# Fitting a minibinder to a HAD family hydrolase

Our starting design is an 88-residue helical minibinder set against a HAD family hydrolase from Eubacteriales. All structures and binding effects here are computed rather than measured, and may be mistaken.

Target sequence: MKVSFDLDDTLFVSEKKFKVEPALSFPWNHIYKERLRAGTIDLMNYIRNAGIELWIYTTSFRSEKYIRGLFRRYGIKLDEVVNGKRHADEVQKGHLEGMPSKYPSKYRIDLHIDDDISVAQNGRTYGFKVFTVGAQDDEWANKIISEIDKIMTRKKEEKR

Starting design: GPSEELKKFSKAFEAVIAAFKELLEEEDDEDDEAILKLVMNSPAYKEFKKQYKEFEKEKDKFSEEEIEEYAGDPIDFYEFFVKLFKEQ

The two are predicted to dock like this:
Amino acid sequence: MKVSFDLDDTLFVSEKKFKVEPALSFPWNHIYKERLRAGTIDLMNYIRNAGIELWIYTTSFRSEKYIRGLFRRYGIKLDEVVNGKRHADEVQKGHLEGMPSKYPSKYRIDLHIDDDISVAQNGRTYGFKVFTVGAQDDEWANKIISEIDKIMTRKKEEKR
Amino acid sequence: GPSEELKKFSKAFEAVIAAFKELLEEEDDEDDEAILKLVMNSPAYKEFKKQYKEFEKEKDKFSEEEIEEYAGDPIDFYEFFVKLFKEQ
């Protein structure tokens, strides 16, 4: 099973608008400036401990190495990173029009987490599952865990 | 405005951070000590160390507020490397 997360406004949030995880300790707080939405660490540890592949899928052009480095400082290992460059190279290549900004089904991603309703609309159009997170929802991580459990249960029943 | 010495020290610190970020893009970041050694041996760190020593000679002429605002993070960064590698 594969679960992917958007970055900006999903996991990387403003402390002014969101509850956030503790800042990175010195000196890493000078390298990685992004703040993680509160609940991210426990949610990602749950996913990893459940044997689920943990993906990032972002339109951002941050390097894969930068993204992996940031999450490593929080003790989180990522299985895959699809940044803007990788999406352009692997999804948009030869398809100048008609491809959505994110296409999780290319990578057989079972659930994509995003703040952007337009990504969810594209999920209905292109056949991929999106969970949309709200900025003021303190239960967002628990809701995602519940959604993962539903998908895993459905998959077990379908194999019968 | 901050004195010229504090501006030079702060600017040298920003240059070390930029070099650190660049090294993290180029090298295997699973070995923190190896990356930190590359930072310590960089031209940017050598200039930063020079600016730290010039700041230290003049530090008594700055207020605690000026030092905290412009030199707090640079001082902590230098002391981190001294402690980690026993820099002399």

The binder's helix 1 lies along the target's W28, H30 and I31, while helix 4 covers the target's F26 and P27. The end of helix 1 and the following loop hydrogen-bond to the target's S63, K65 and R72. In helix 2, the binder's D32 pairs with the target's R72 and R73.

Mutations are always in the binder, and each variant is built on the current lead, initially the starting design.

## The helices and their connecting loop

Q: The binder's F13 meets the target's H30, D28 grazes K65, D32 contacts W28, R72 and R73, and F80 covers F26 and P27. If the design acquires F13P+D28Y+D32L+F80M, which way does binding move?

A: Sharply downward, most likely, and no reliable pose emerges. Proline can disrupt a helix and leucine cannot form salt bridges, so either could contribute.

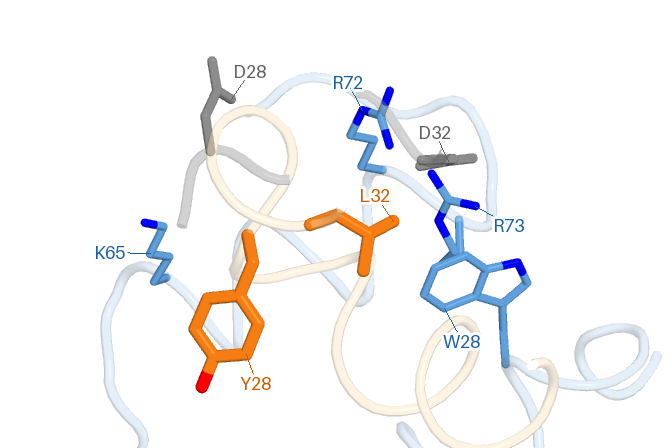
D32L and D28Y, overlaid on the earlier pose near target W28, K65, R72 and R73, with old side chains gray, new ones orange and target residues blue. Only one of the repeated predictions is pictured each time, with dashes for its possible hydrogen bonds; some don't hold up in repeat predictions, and the text doesn't count them.

Q: The binder's S10 and L36 lack lasting contacts, E30 makes a backbone hydrogen bond to the target's R72, and D76 touches F26. Is S10N+E30N+L36F+D76E likely to make it stickier?

A: Yes, likely stickier, and this becomes the current lead. F36 reaches the target's P27 and W28, E76 stays against F26, and N30 only brushes R72. Added aromatic packing is a plausible cause, though untested alone.

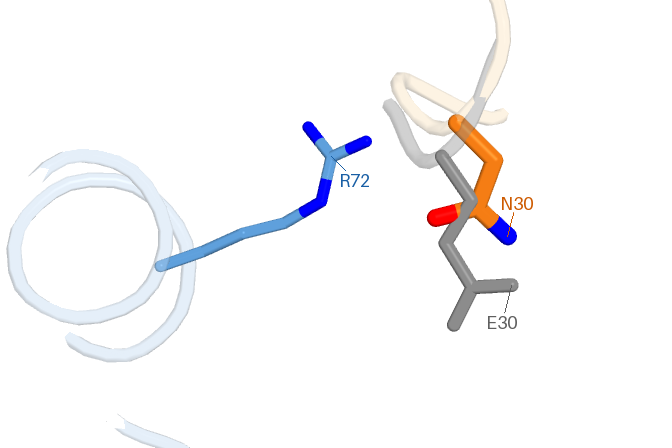
E30N beside target R72.

Q: The binder's K21 touches the target's I31, L24 meets W28, E25 hydrogen-bonds to S63 and K65, and E76 touches F26. Would skipping K21S+L24Y+E25D+E76R mean missing a better binder?

A: No, predicted binding declines steeply. Y24 meets the target's I31 instead of W28, and the binder's F20 also leaves W28. D25 still bonds to S63, so lost nonpolar packing may be the larger problem.

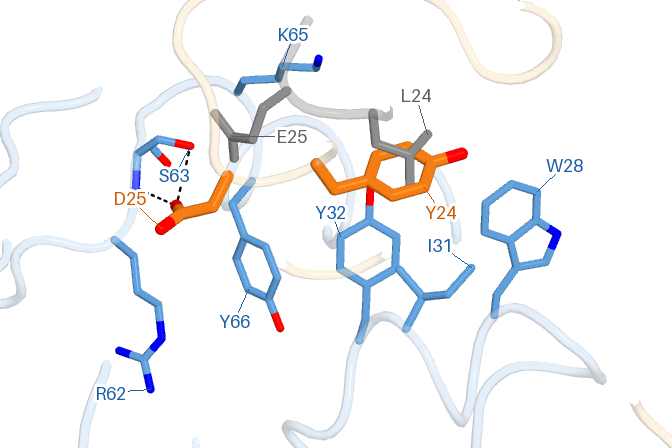
L24Y and E25D among target W28, I31, S63 and K65.

Q: The binder's E26 grazes the target's K65, E25 and E27 bond to it through backbone, and E25 also bonds to S63. F80 covers the target's F26 and P27. Any benefit from E25Y+E26L+E27F+F80L?

A: None; it is a predicted liability. The backbone bonds survive, but Y25 loses the hydrogen bond to the target's S63 and L80 loses F26. Removing acids near a lysine may also cost attraction.

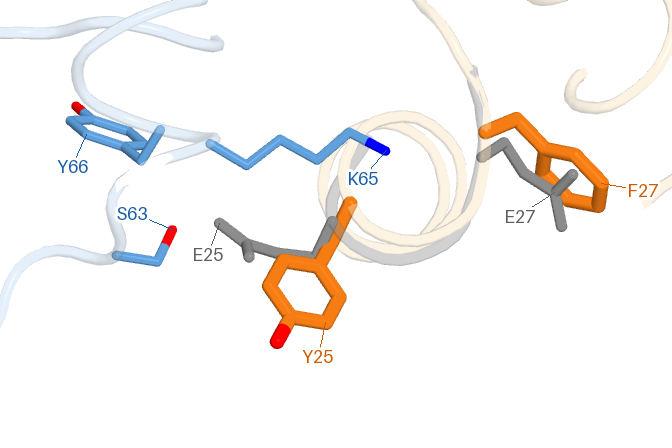
E25Y and E27F near target S63, K65 and Y66.

Q: The binder's K21 touches the target's I31, D28 grazes K65, D29 has a backbone bond to R72, and E76 meets F26. Does K21L+D28E+D29E+E76F hold on as well as before?

A: No, far less well in the model. L21 moves to the target's Y66, F76 stays on F26, and both new glutamates lack lasting contacts. Retaining charge evidently does not guarantee the loop's fit.

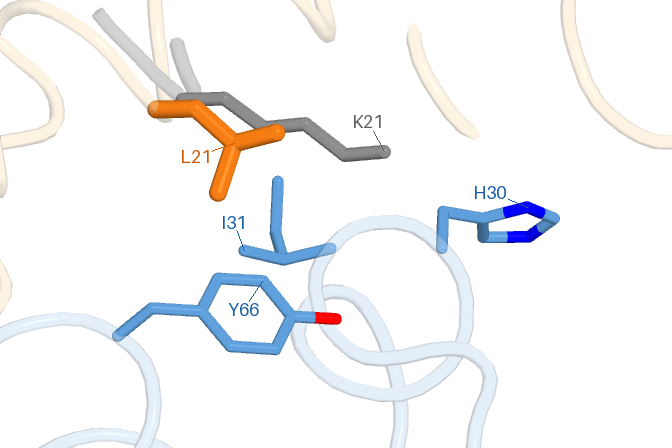
K21L near target H30, I31 and Y66.

## The central helices and the loop's tip

Q: The binder's K11 makes no lasting contact, F20 rests on the target's W28 and I31, D73 on H30, and F77 on F26. Where does K11A+F20M+D73P+F77Q send binding?

A: Upward, most likely, giving a new current lead. M20 contacts the target's P27 and I31, and L24 gains I31 as I17 loses it. P73 and Q77 keep their predecessors' partners. Flexible methionine may settle better here, but its contribution is not isolated.

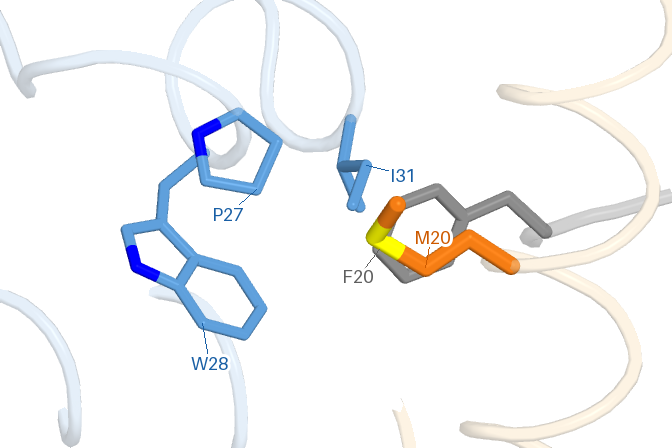
F20M against target P27, W28 and I31.

Q: The binder's F13 meets the target's H30, E25 bonds to S63 and K65, N30 has a backbone bond to R72, and F80 covers F26 and P27. Is F13D+E25Y+N30E+F80Y likely to be stickier?

A: No, likely much less sticky, with no dependable placement. Swapping a packing ring for a small charged group at position 13 is one suspect.

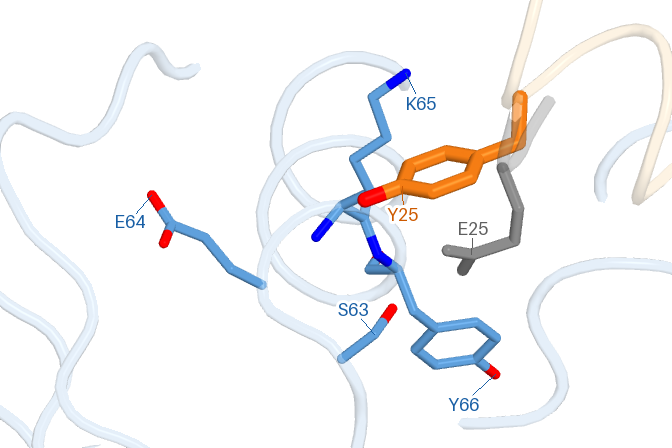
E25Y, overlaid on the earlier pose near target S63, K65 and Y66.

Q: The binder's N30 has its backbone bond to the target's R72, while D29, E68 and K83 have no persistent partners. Would skipping D29T+N30W+E68A+K83E mean missing a better binder?

A: Yes, it is predicted to bind better and becomes the current lead. W30 keeps that bond and spreads across the target's K65, R68, G69 and R72. T29 and L24 gain backbone bonds to K65, while E25 loses its own. Glycine probably leaves room for the broad ring to lie among the long basic side chains, though the other mutations may help too.

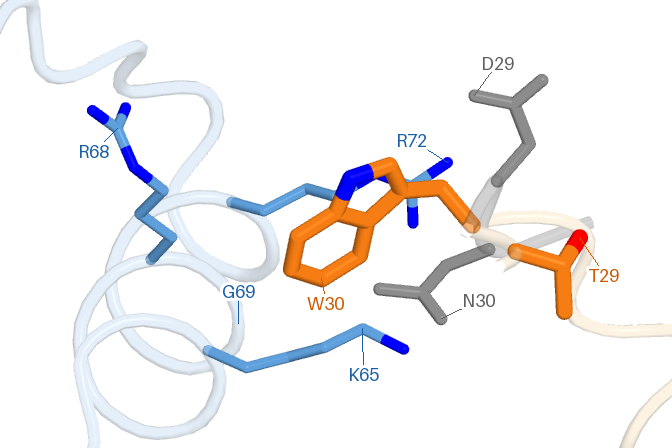
N30W and D29T beside target K65, R68, G69 and R72.

Q: The binder's M20 touches the target's P27 and I31, L24 contacts W28, I31 and K65, W30 covers the patch around G69, and E76 meets F26. Any benefit from M20V+L24A+W30E+E76S?

A: None; the model favors the current lead. The pose shifts, and although E30 forms a salt bridge with the target's R72, the hydrogen bonds to S63 and K65 disappear. Smaller side chains probably fill the interface less well.

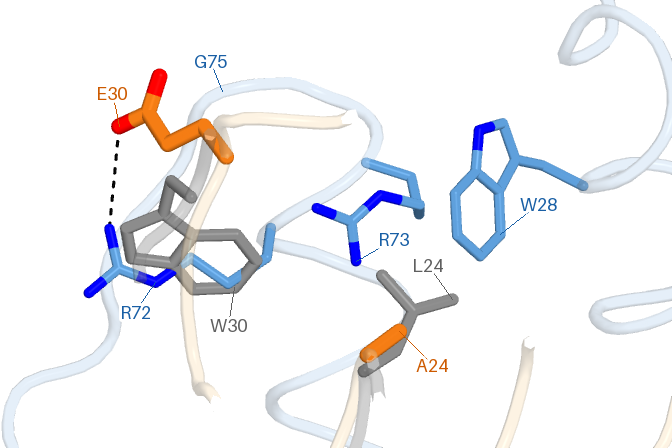
W30E and L24A near target W28, R72, R73 and G75, with the old binder overlaid on the new pose.

## Around the target's W28 and arginines

Q: The binder's E25 bonds to the target's S63, E27 has a backbone bond to K65, D28 grazes K65, and D32 contacts W28 and R73. Does E25D+E27M+D28L+D32H hold on as well as before?

A: No, predicted binding falls heavily and the pose is uncertain. Stripping acids from a segment facing lysine and arginine may be responsible.

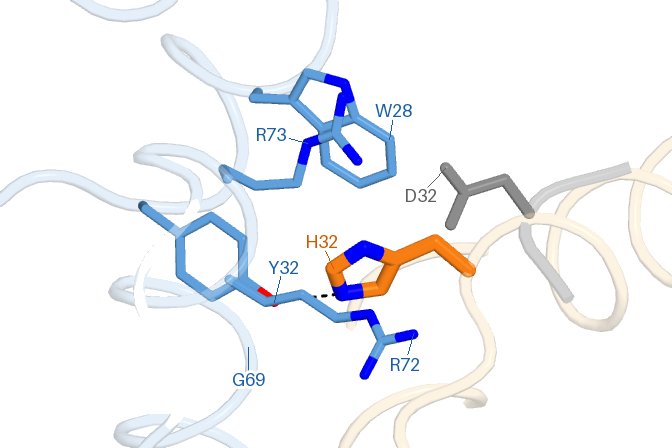
D32H near target W28, R72 and R73.

Q: The binder's L24, D32 and F36 all touch the target's W28. They also contact I31 and K65, R73, and P27, respectively, while Q77 meets F26. Which way does binding move with L24F+D32E+F36Y+Q77E?

A: Far downward, most likely. F24 reaches the target's Y32, G69, R72 and R73, but the bonds to S63 and K65 vanish. E32 keeps the salt bridge without W28, and Y36 hydrogen-bonds to W28 but loses P27. The bulkier side chains may push the loop out of place.

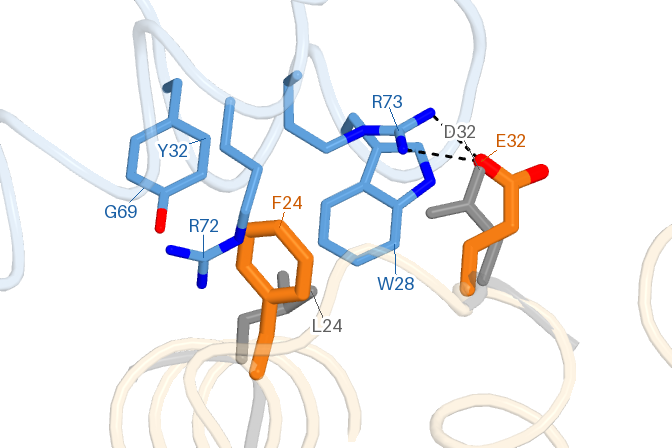
L24F and D32E among target W28, Y32, R72 and R73, with the old binder overlaid on the new pose.

Q: The binder's I17 touches the target's H30, E25 bonds to S63, D32 contacts W28 and R73, and E76 meets F26. Is I17F+E25D+D32Y+E76F likely to be stickier?

A: No, likely far less sticky, and the model cannot settle on a pose. Tyrosine forfeits the salt bridge, and the added rings may crowd the interface.

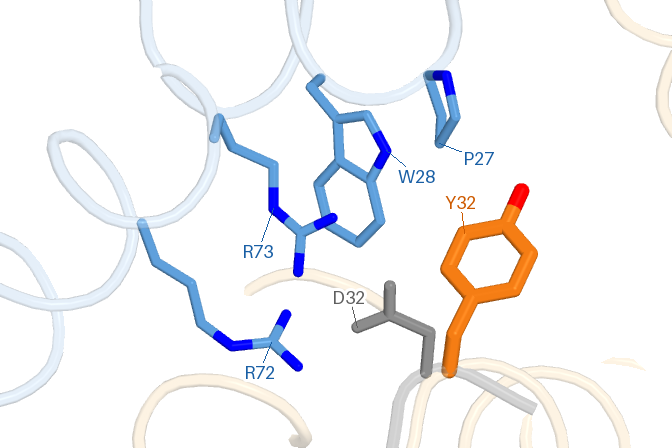
D32Y, overlaid on the earlier pose near target W28, R72 and R73.

Q: The binder's K8 and F81 lack lasting contacts, M20 touches the target's P27 and I31, and W30 spans K65, R68, G69 and R72. Would skipping K8R+M20V+W30E+F81L mean missing a better binder?

A: No, expected binding drops sharply. V20 keeps only the target's I31, E30 keeps only R72, and L24 loses W28 and K65. Reduced packing is the likely cost.

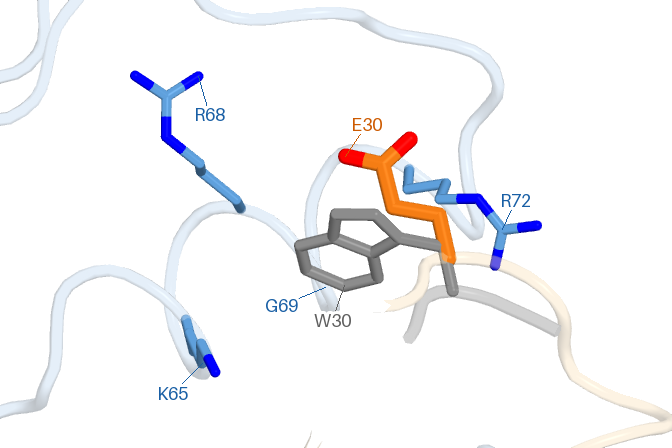
W30E facing target K65, R68, G69 and R72.

Q: The binder's W30 covers that same patch, F36 meets the target's P27 and W28, P73 grazes F26 and H30, and Q77 touches F26. Any benefit from W30E+F36L+P73V+Q77F?

A: None; it is a large predicted liability. E30 pairs with the target's R72, but L36 loses contact, and F13 and I17 leave H30. Again, a salt bridge seems insufficient compensation for lost packing.

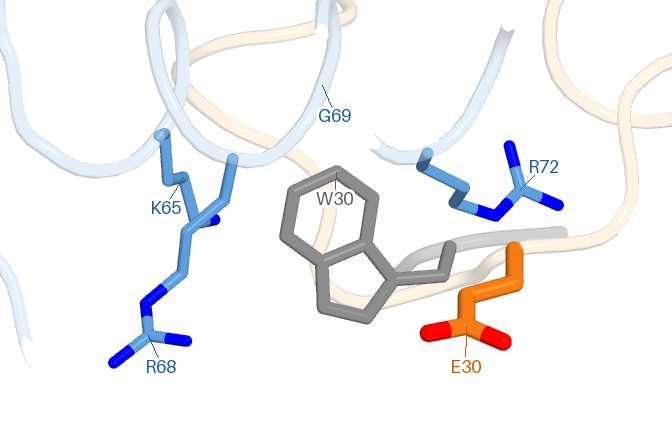
W30E beside target K65, R68, G69 and R72.

## Along the target's H30 and F26

Q: The binder's F13 and I17 rest on the target's H30, L24 contacts W28, I31 and K65, and D32 meets W28 and R73. Does F13M+I17Y+L24A+D32Y hold on as well as before?

A: No, far less well by prediction, with no trustworthy pose. Alanine may leave a gap beside the target's W28, while tyrosine at 32 removes a complementary charge.

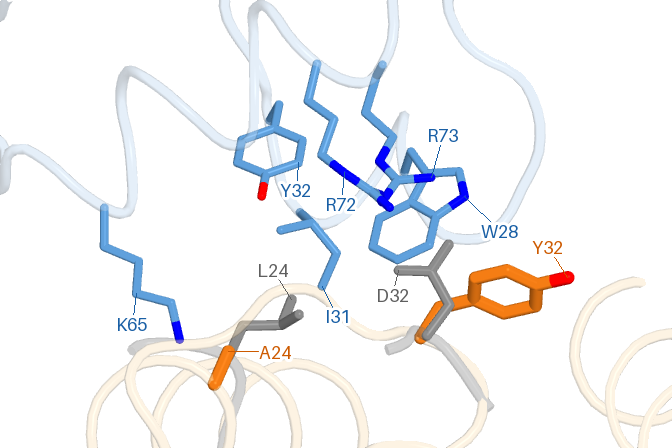
D32Y and L24A, overlaid on the earlier pose near target W28, I31 and R73.

Q: The binder's I17 touches the target's H30, E25 bonds to S63, and E76 and F80 meet F26, with F80 also on P27. Where does I17H+E25R+E76D+F80V send binding?

A: Steeply downward, most likely, and placement is unreliable. Arginine near the target's K65 could be repelled, and valine offers less surface than phenylalanine.

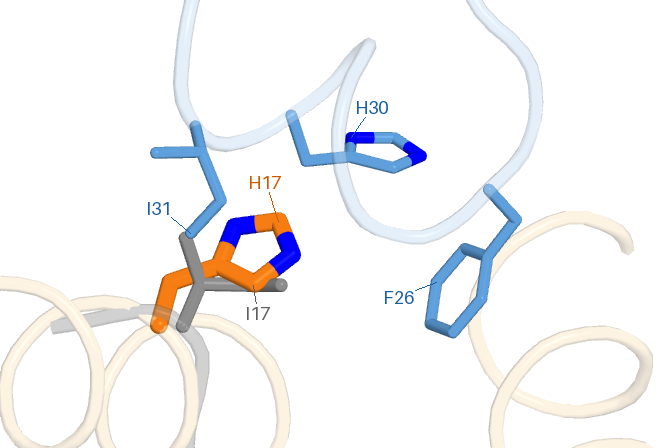
I17H, overlaid on the earlier pose near target F26, H30 and I31.

Q: The binder's F13 meets the target's H30, E25 bonds to S63, D28 grazes K65, and Q77 touches F26. Is F13K+E25Q+D28N+Q77T likely to be stickier?

A: No, likely much less sticky. K13 and N28 have no lasting partners, although Q25 still bonds to the target's S63 and T77 touches F26. Lost packing and lost negative charge could both matter.

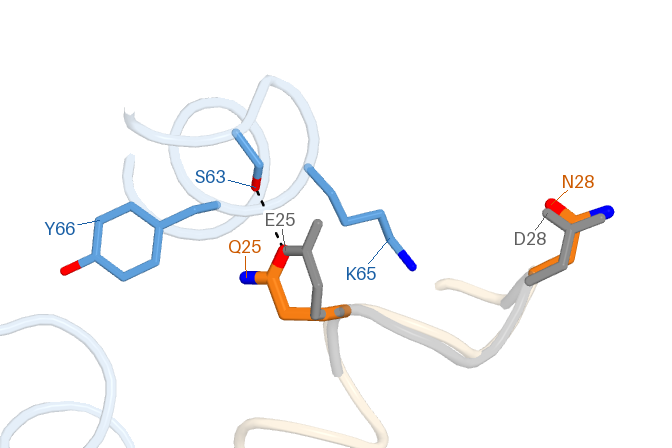
E25Q and D28N near target S63, K65 and Y66.

Q: The binder's I17 touches the target's H30, F36 meets P27 and W28, E76 meets F26, and F80 covers F26 and P27. Would skipping I17L+F36I+E76W+F80V mean missing a better binder?

A: No, predicted binding declines greatly, leaving no credible pose. These replacements are all hydrophobic, which suggests that shape matters too.

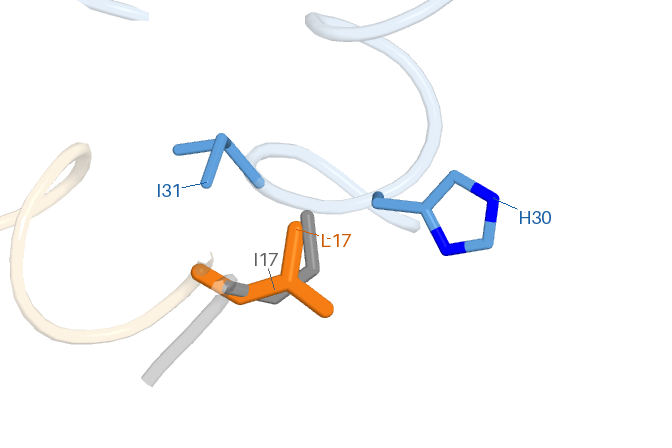
I17L near target H30 and I31.

## The whole interface

The best design carries S10N+E30N+L36F+D76E, then K11A+F20M+D73P+F77Q, then D29T+N30W+E68A+K83E. It is predicted to bind far better than the start, with a confidently modelled interface.

Final design: GPSEELKKFNAAFEAVIAAMKELLEEEDTWDDEAIFKLVMNSPAYKEFKKQYKEFEKEKDKFSEEEIAEYAGPPIEQYEFFVELFKEQ

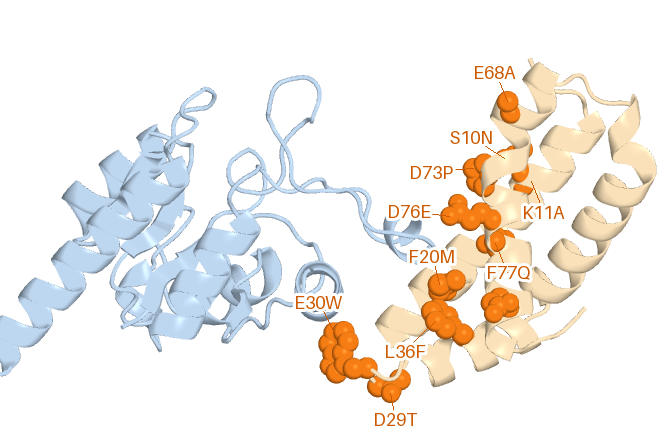
The final complex, with the target pale blue, the binder pale orange and side chains that differ from the start as orange spheres.

Because mutations always come in groups, preferences at single positions remain inferences. The predictions favor well-fitted nonpolar side chains over the target's F26, P27, W28, H30 and I31: the binder's F13, I17, M20, L24, F36 and F80. The binder's K21 adds contact with I31, and E76 and Q77 flank F26.

On the target's basic helix, they favor a broad ring, the binder's W30, across K65, R68, G69 and R72, and a short acid, D32, between W28 and R73. The binder's E25 bonds to the target's S63, while L24, E27 and T29 make backbone bonds to K65.

The predictions argue against trading the binder's W30 for glutamate, shrinking or enlarging L24, stripping acids from around the loop, or replacing F13, I17, E25, D32, F36 or F80, even with the similar side chains tried.